# Side-chain preferences of an antibody Fv against thioredoxin

The site on this Myxococcota thioredoxin poses a problem of mixed chemistry: tryptophan, proline and isoleucine side chains lie among acidic and basic ones. A binder must cover the nonpolar surface while leaving the charged groups with partners or access to water.

Target sequence: MIRKCLSCGAKNRVPPDRLHQGPTCGQCKASLGPLDHPVALAHERGFDEFVRGASLPVLVDFWAPWCGPCRIVGPELEKLAKKHAGKLVVAKLNTEDVPAVARRFQISSIPTMVLFRAGKEAQRLSGAMPANAIEAELGL

Starting Fv: VH: EVQLVQSGAEVKKPGASVKVSCKASGYDFFVGSIHWVRQAPGQGLEWIGGISPLFNVTIYRRKFQGRVTMTADTSTSTVYMELSSLRSEDTAVYYCARRRNDELDYWGQGTLVTVSS VL: DVQVTQSPSSLSASVGDRVTITCRSSQSLSDYYHGTGLSWYLHKPGKAPQLLIYEASKRASGVPDRFSGSGSGTDFTLTISSLQPEDFATYYCMQALYLPVTFGQGTKVEIK

Folding the sequences together gives this model.
Amino acid sequence: MIRKCLSCGAKNRVPPDRLHQGPTCGQCKASLGPLDHPVALAHERGFDEFVRGASLPVLVDFWAPWCGPCRIVGPELEKLAKKHAGKLVVAKLNTEDVPAVARRFQISSIPTMVLFRAGKEAQRLSGAMPANAIEAELGL
Amino acid sequence: EVQLVQSGAEVKKPGASVKVSCKASGYDFFVGSIHWVRQAPGQGLEWIGGISPLFNVTIYRRKFQGRVTMTADTSTSTVYMELSSLRSEDTAVYYCARRRNDELDYWGQGTLVTVSS
Amino acid sequence: DVQVTQSPSSLSASVGDRVTITCRSSQSLSDYYHGTGLSWYLHKPGKAPQLLIYEASKRASGVPDRFSGSGSGTDFTLTISSLQPEDFATYYCMQALYLPVTFGQGTKVEIK
């Protein structure tokens, strides 16, 4: 993935398998910091490469633009991404853009959150709820 | 090339129903959703509702709730909109359009529905 | 319901003119999942509407670069830098972040 350095503005490529290593800017050597915002997964290849390659657990939010409850859960997932930065990656996947992945994981309702560990599905949770309820249900 | 091709013009009497088809081609039918928008003479564009073929979920604007039904036939990649209890103010051109994210990127050619006694 | 209101309702212009149309939303169109959920459409009599601009500022495929969009939050602008004969049409903004999906009332651009 591409990360912009907040100190010098340089763009840096950070592979998913190095998310745990505390990446630094190649130009100015300032810390890029941990990933603290949800990552958009826009196509099937990108989803596969990211989830399989990630060195941290990945929580994937399956959503759609027409989904009212998805708009409730979105801000809660932003909270989790910030709170668990460096320990968990939060990602989001628009099922209208990537129906092949939604079908492969048998997503039958939205929002659905799927927790991946070491590239494999570990747990899933459906429905909108506060960040602390998501944490409790998924053992975060 | 994405195409949405609609059924032809209809003339109906008040109280009747109309069913308009929208056949999608040139893309995976499960990508995006199909929405219906109408324009009455001298008026602007009005959203009616939409259907997600992936989940077979419909969403209707409140003023049409109870009079509109949208269905999808995945075997023919076709969406249908049926509007019942027609009134003269339902006279309009009806468009289907594909929604991706928050925009309507491809539109059908439109179907004129005329409601007159 | 989120209302989007266009200004002006109509305008007269000559070929070559710079045209600006504004769209104001009753709520901010920012969203966790997307940037800005505001889009612009061109509509000519007897033809289907055509997407011009999505995400407030991105041109749709095949749309000439004389069309540009800008704005964020509640205030948005469509600009035609040099009006061409084929640009005389009615223009609509639309928000789809919130249900119901809502259109502006339209801006008719007429030849002077």

Binder residues carry the prefix HC (heavy chain) or LC (light chain), and unprefixed residues belong to the target. Numbering is sequential along each chain. All structures and effects on binding come from computation, and none is measured experimentally. Each candidate is built on and compared with the baseline, the best design up to that point.

## HC Phe55Gln

The HC Phe55Gln candidate is predicted to bind much more weakly than the baseline. In CDR-H2, the phenylalanine ring lies against a largely nonpolar patch formed by loop residues Trp66, Thr95, Ile107, Ser108 and Ile110. Glutamine only grazes Thr95 and Ile110, and HC Phe30 also loses contact with Arg103. A polar amide appears to be a poor cover for this patch.

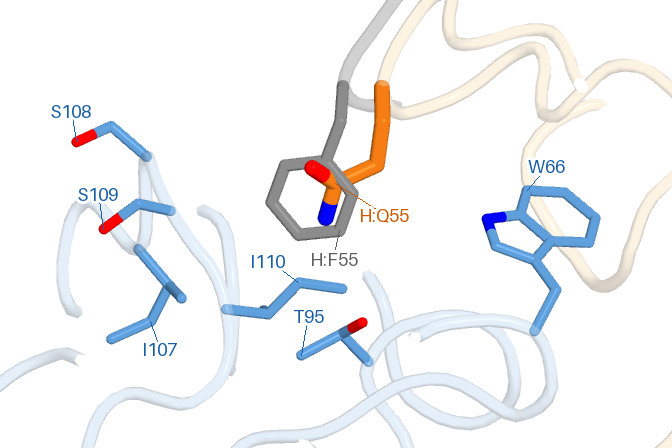
HC Phe55Gln, with the old side chain in gray, the new one in orange and target residues, including Trp66, Thr95 and Ile110, in blue. These views use one predicted model apiece and draw its polar contacts as dashes; the text goes by what most predictions agree on, which may be fewer bonds.

## HC Phe30Ile

Introduced into the baseline, HC Phe30Ile loosens predicted binding. Both side chains at this CDR-H1 position rest against Pro99 and Arg103 on a target helix, and Arg71 even gains a salt bridge with HC Asp102 and contact with LC His34. The contacts do not explain the loss.

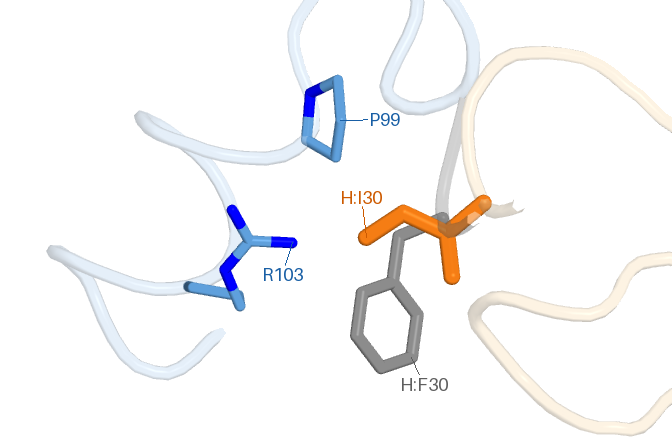
HC Phe30Ile beside target Pro99 and Arg103.

## LC Tyr32Ser

LC Tyr32Ser gives a computed gain in affinity. The CDR-L1 tyrosine contacts Pro38, Gly74, Glu78 and Lys92, with hydrogen bonds to Asp61 and, through its backbone, Lys92. Serine instead hydrogen-bonds to Glu78, while neighboring LC Tyr33 gains contact with Leu77 and Glu78. Arg71 changes its salt-bridge partner from LC Asp31 to HC Asp102.

The smaller residue may give the adjacent ring room to settle against the target helix. This candidate becomes the baseline.

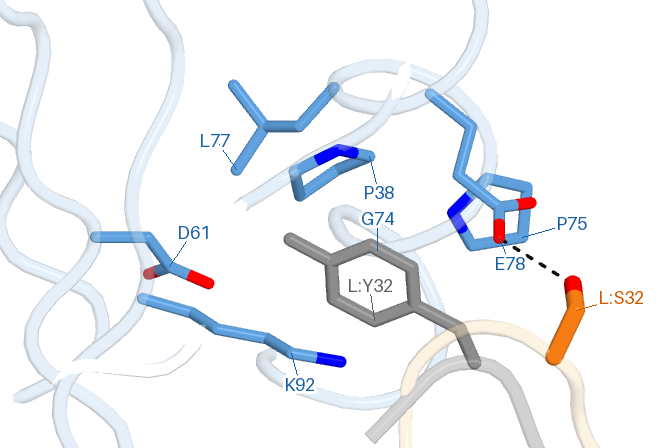
LC Tyr32Ser among target residues including Pro38, Asp61, Glu78 and Lys92.

## HC Asp28Ser and LC His34Tyr

Together, HC Asp28Ser and LC His34Tyr are predicted to reduce affinity. The CDR-H1 aspartate forms a salt bridge with Arg103, whereas serine makes no lasting target contact. In CDR-L1, tyrosine keeps the histidine's contacts with Trp63 and Arg71, adds Cys70 and Gly74, and hydrogen-bonds to the Cys70 backbone. HC Arg99 also reaches Pro65. The lost charge pair or the bulkier ring could outweigh these additions, but their effects cannot be separated.

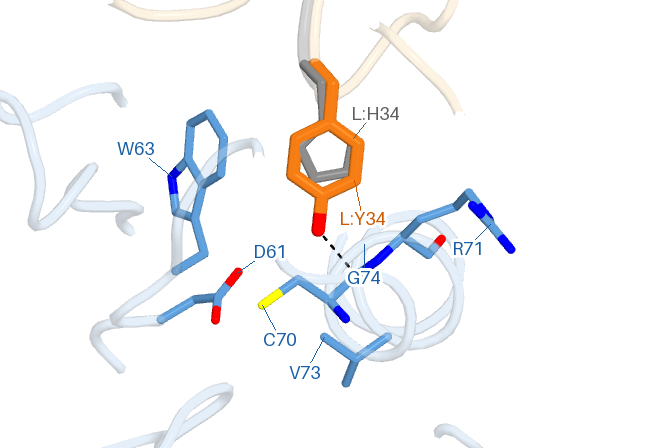
LC His34Tyr near target Trp63, Cys70, Arg71 and Gly74.

## LC His34Val

Against the baseline, LC His34Val is expected to lose on binding. Histidine touches both Trp63 and Arg71, while valine retains only Trp63. The short, branched side chain probably cannot span the gap between the target strand and helix that carry these residues.

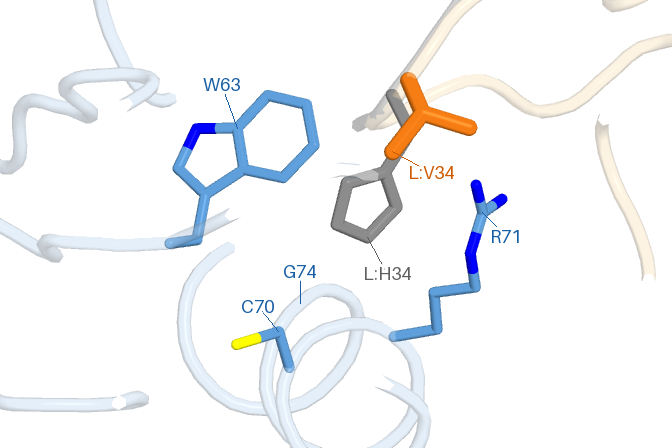
LC His34Val with target Trp63, Cys70, Arg71 and Gly74.

## HC Ser52Arg

The HC Ser52Arg candidate is modelled as binding far more weakly than the baseline. The small CDR-H2 serine sits against Trp66. Arginine keeps that contact, extends to Thr95 and Glu96, and hydrogen-bonds to the side chain and backbone of Thr95. LC Tyr98 also gains contact with Arg71.

However, HC Phe55 no longer touches Trp66. The long, charged side chain plausibly disrupts nonpolar packing that the new hydrogen bonds cannot replace.

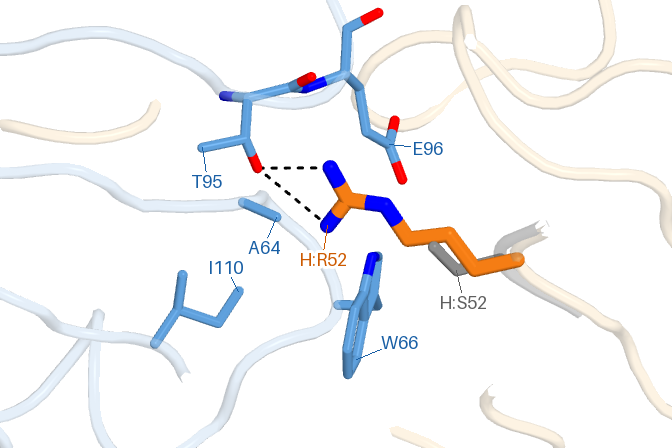
HC Ser52Arg near target Trp66, Thr95, Glu96 and Ile110.

## LC Leu97Phe

Placed in the baseline, LC Leu97Phe tightens predicted binding. The CDR-L3 leucine lies against Arg71 and hydrogen-bonds to it through the backbone, whereas phenylalanine only brushes it. Elsewhere, HC Arg99 gains contact with Pro65. The reduced local contact does not account for the improvement, although a shift of neighboring loops might. The mutation is carried forward.

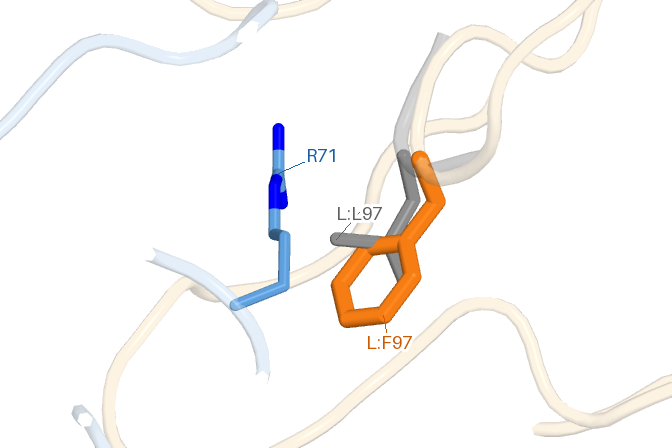
LC Leu97Phe beside target Arg71.

## LC Lys58Thr

LC Lys58Thr yields essentially no change in computed affinity. Neither residue at this CDR-L2 position makes a persistent target contact, which probably explains why removing the charge matters little. The baseline keeps lysine.

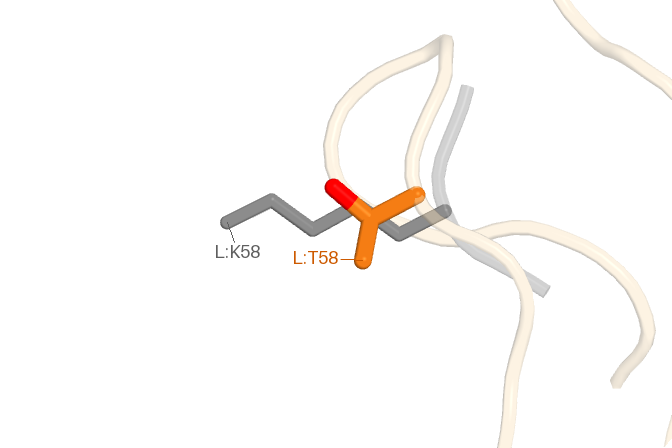
LC Lys58Thr, with no target residue close enough to be drawn.

## LC Leu29Val and LC Leu99Met

The combination of LC Leu29Val and LC Leu99Met is predicted to enhance affinity. The CDR-L1 position has no steady target contact as either leucine or valine. In CDR-L3, methionine packs against Trp66, which leucine scarcely reaches. LC Phe97 also settles against Arg71 and forms a backbone hydrogen bond to it.

The flexible, unbranched methionine may fit the indole ring better, although an indirect contribution from valine cannot be excluded. Both mutations enter the baseline.

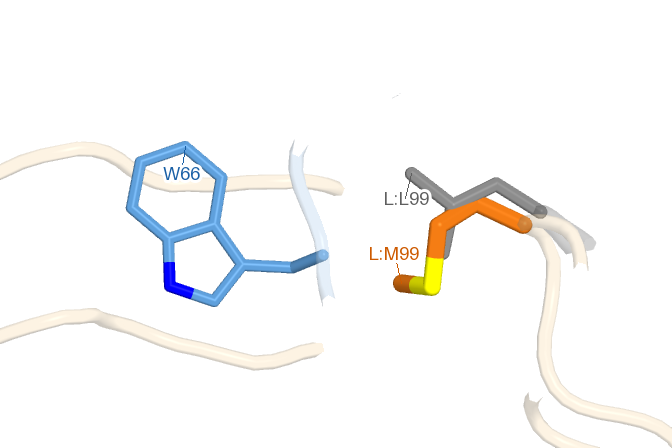
LC Leu99Met beside target Trp66.

## LC His34Gln

LC His34Gln is expected to fall behind the baseline on binding. Here, histidine contacts Trp63 and Arg71 and hydrogen-bonds to the Cys70 backbone. Glutamine preserves the packing but hydrogen-bonds to Arg71 instead. Taken with the valine result, this suggests that the compact, polar imidazole offers a fit that neither a flexible amide nor a small hydrophobic group reproduces.

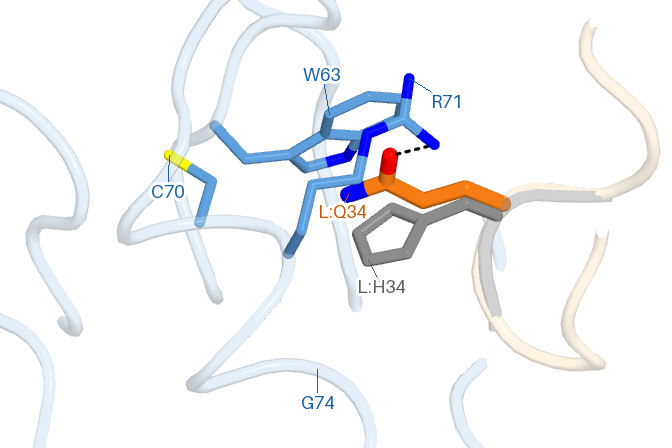
LC His34Gln among target Trp63, Cys70, Arg71 and Gly74.

## HC Ser33Met and LC Ser32Tyr

With HC Ser33Met and LC Ser32Tyr, predicted binding is weaker than for the baseline. In CDR-H1, methionine lies against Trp66 and Glu96, which serine only skims, and HC Ser52 gains a hydrogen bond to Glu96. The restored CDR-L1 tyrosine touches Glu78 without the serine's hydrogen bond. LC Tyr33 also loses its backbone hydrogen bond to Glu78, and HC Arg99 leaves Pro65.

The result agrees with the earlier preference for LC Ser32, but methionine may share responsibility.

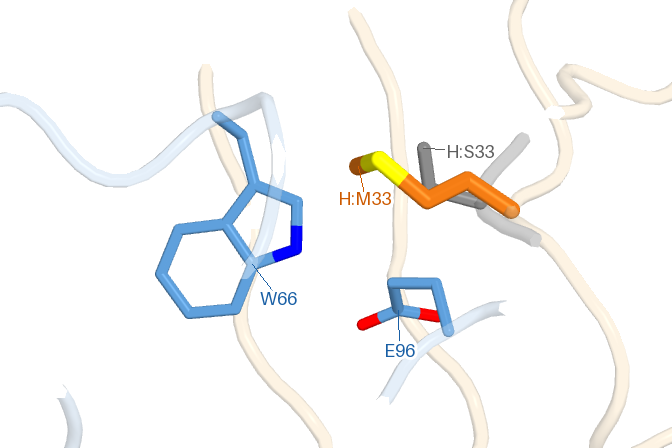
HC Ser33Met beside target Trp66 and Glu96.

## LC Ser32Tyr and LC Tyr33Lys

Built into the baseline, LC Ser32Tyr and LC Tyr33Lys loosen modelled binding. LC Tyr33 lies against Pro38, Gly74, Leu77, Glu78 and Lys92, hydrogen-bonds to Asp61, and engages Glu78 and Lys92 through its backbone. Lysine retains only Glu78, with which it forms a salt bridge. The incoming LC Tyr32 gives up the serine's bond to Glu78 and finds no stable partner.

The disturbance spreads: LC His34 loses its bond to Cys70, and both it and LC Phe97 lose packing against Arg71. A charge pair apparently cannot make up for the well-seated ring and its neighbors, although neither mutation is isolated here.

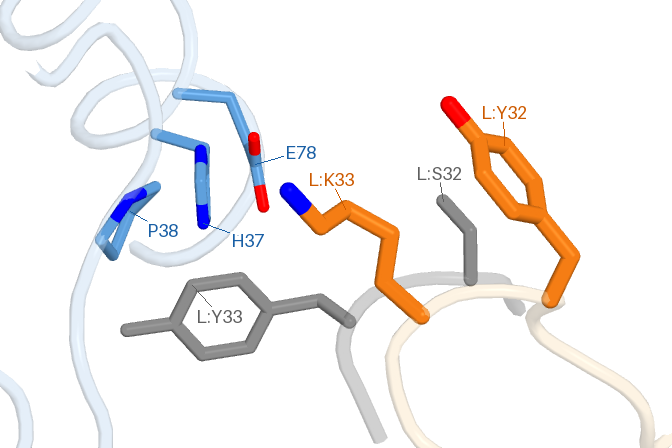
LC Tyr33Lys and LC Ser32Tyr near target His37, Pro38 and Glu78, with the old binder laid onto the new pose.

## HC Phe55Leu and HC Val57Tyr

HC Phe55Leu with HC Val57Tyr produces no appreciable change in computed affinity. Leucine keeps Trp66, Ser108 and Ile110 but gives up Thr95 and Ile107, while tyrosine contacts Trp66 as valine does. The contrast with HC Phe55Gln suggests that nonpolar character matters more than aromaticity at that position, though the tyrosine could be offsetting a loss. Neither mutation is kept.

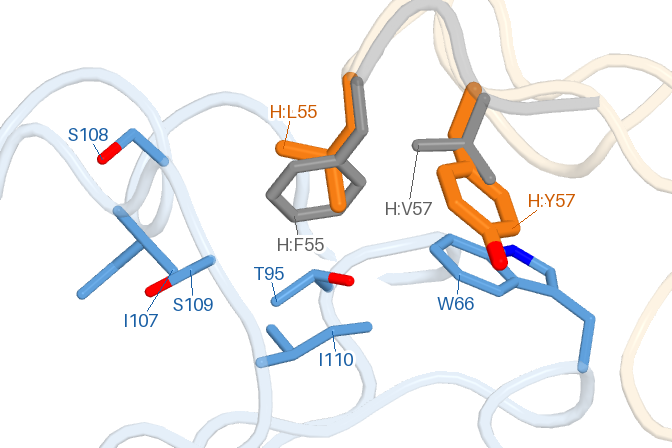
HC Phe55Leu and HC Val57Tyr near target Trp66, Thr95, Ile107, Ser108 and Ile110.

## HC Val31Gly

HC Val31Gly is predicted to be affinity-neutral. The CDR-H1 valine rests on Pro99, whereas glycine makes only glancing contact with Glu96 and Pro99. HC Ser33 gains a backbone hydrogen bond to Glu96, which may balance the lost packing. Valine stays in the baseline.

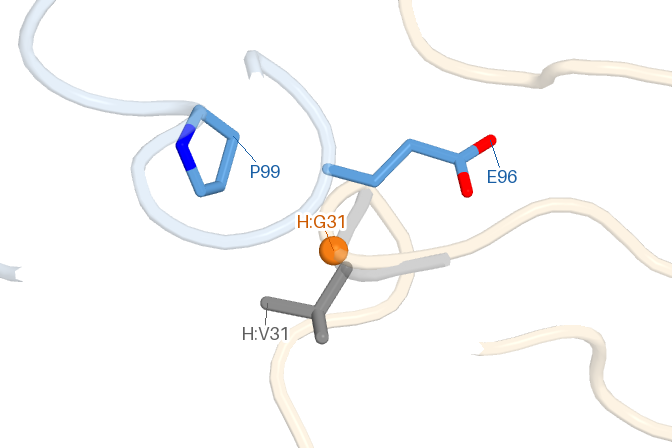
HC Val31Gly beside target Glu96 and Pro99.

## HC Val57Ala and HC Ile59Leu

HC Val57Ala with HC Ile59Leu is expected to tie with the baseline on binding. Both CDR-H2 positions contact Trp66 before and after mutation, so this side of the tryptophan seems to accept nonpolar groups of different sizes and shapes. The baseline is unchanged.

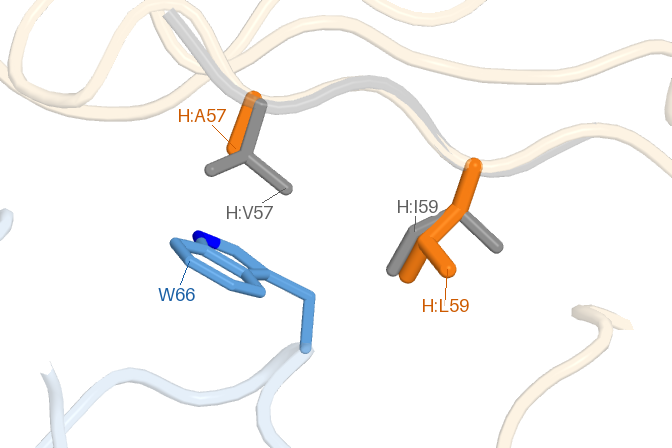
HC Val57Ala and HC Ile59Leu beside target Trp66.

## HC Phe30Ile and HC Gly32Arg

The candidate carrying HC Phe30Ile and HC Gly32Arg is predicted to bind about as well as the baseline. Here, isoleucine loses the phenylalanine's contacts with Pro99 and Arg103. Arginine replaces the glycine's backbone hydrogen bond to Glu96 with salt bridges to Glu96 and Asp97. Meanwhile, HC Arg100 loses its own bridge to Asp97, HC Leu54 leaves Pro99 and Arg103, and HC Arg99 gains contact with Trp66.

Gains on the acidic loop appear to be cancelled by losses on the adjacent helix, and Asp97 merely changes partners. The pair is not retained.

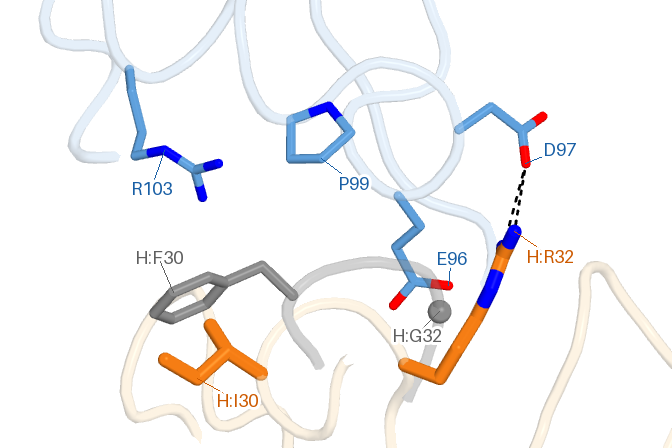
HC Gly32Arg and HC Phe30Ile with target Glu96, Asp97, Pro99 and Arg103.

## LC Leu29Val, Tyr32Ser, Leu97Phe and Leu99Met combined

The best design overall carries these four light-chain mutations and the starting heavy chain. It is predicted to bind far better than the starting Fv, and its interface is modelled with confidence.

Final Fv: VH: EVQLVQSGAEVKKPGASVKVSCKASGYDFFVGSIHWVRQAPGQGLEWIGGISPLFNVTIYRRKFQGRVTMTADTSTSTVYMELSSLRSEDTAVYYCARRRNDELDYWGQGTLVTVSS VL: DVQVTQSPSSLSASVGDRVTITCRSSQSVSDSYHGTGLSWYLHKPGKAPQLLIYEASKRASGVPDRFSGSGSGTDFTLTISSLQPEDFATYYCMQAFYMPVTFGQGTKVEIK

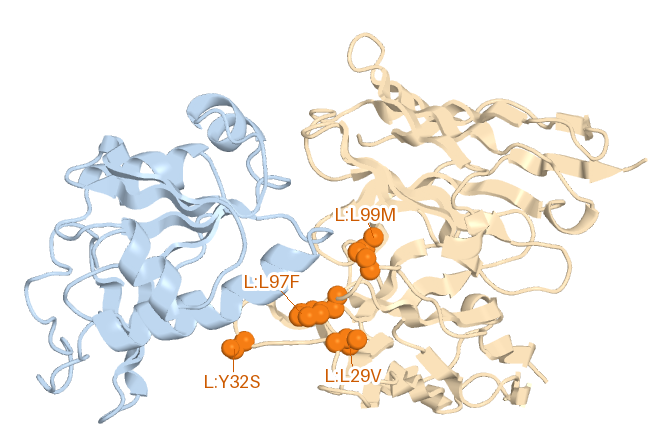
The whole final complex, with the target in pale blue, the binder in pale orange and side chains that differ from the start as orange spheres.

## What this target wants from a binder

Around Trp66 and Ile110, the predictions favor nonpolar cover: a sizeable hydrophobic residue such as HC Phe55, with the small HC Ser52 beside it. LC Met99, tested only alongside LC Val29, adds to this cover. Nearby, HC Phe30 suits Pro99 and Arg103, while HC Gly32 and HC Arg100 engage the acidic Glu96 and Asp97.

Along the helix from Cys70 to Glu78, they favor the small, hydrogen-bonding LC Ser32 next to the aromatic LC Tyr33 and the compact, polar LC His34. Arg71 is met by LC Phe97, which is preferred to leucine, and by the charge of HC Asp102. HC positions 31, 57 and 59 and LC position 58 tolerate the mutations examined.

The predictions argue against a polar amide at HC position 55, a long charged residue at HC position 52, a bulky ring at LC position 32 and the tested replacements of LC His34. They also caution against adding hydrogen bonds or salt bridges at the expense of established packing.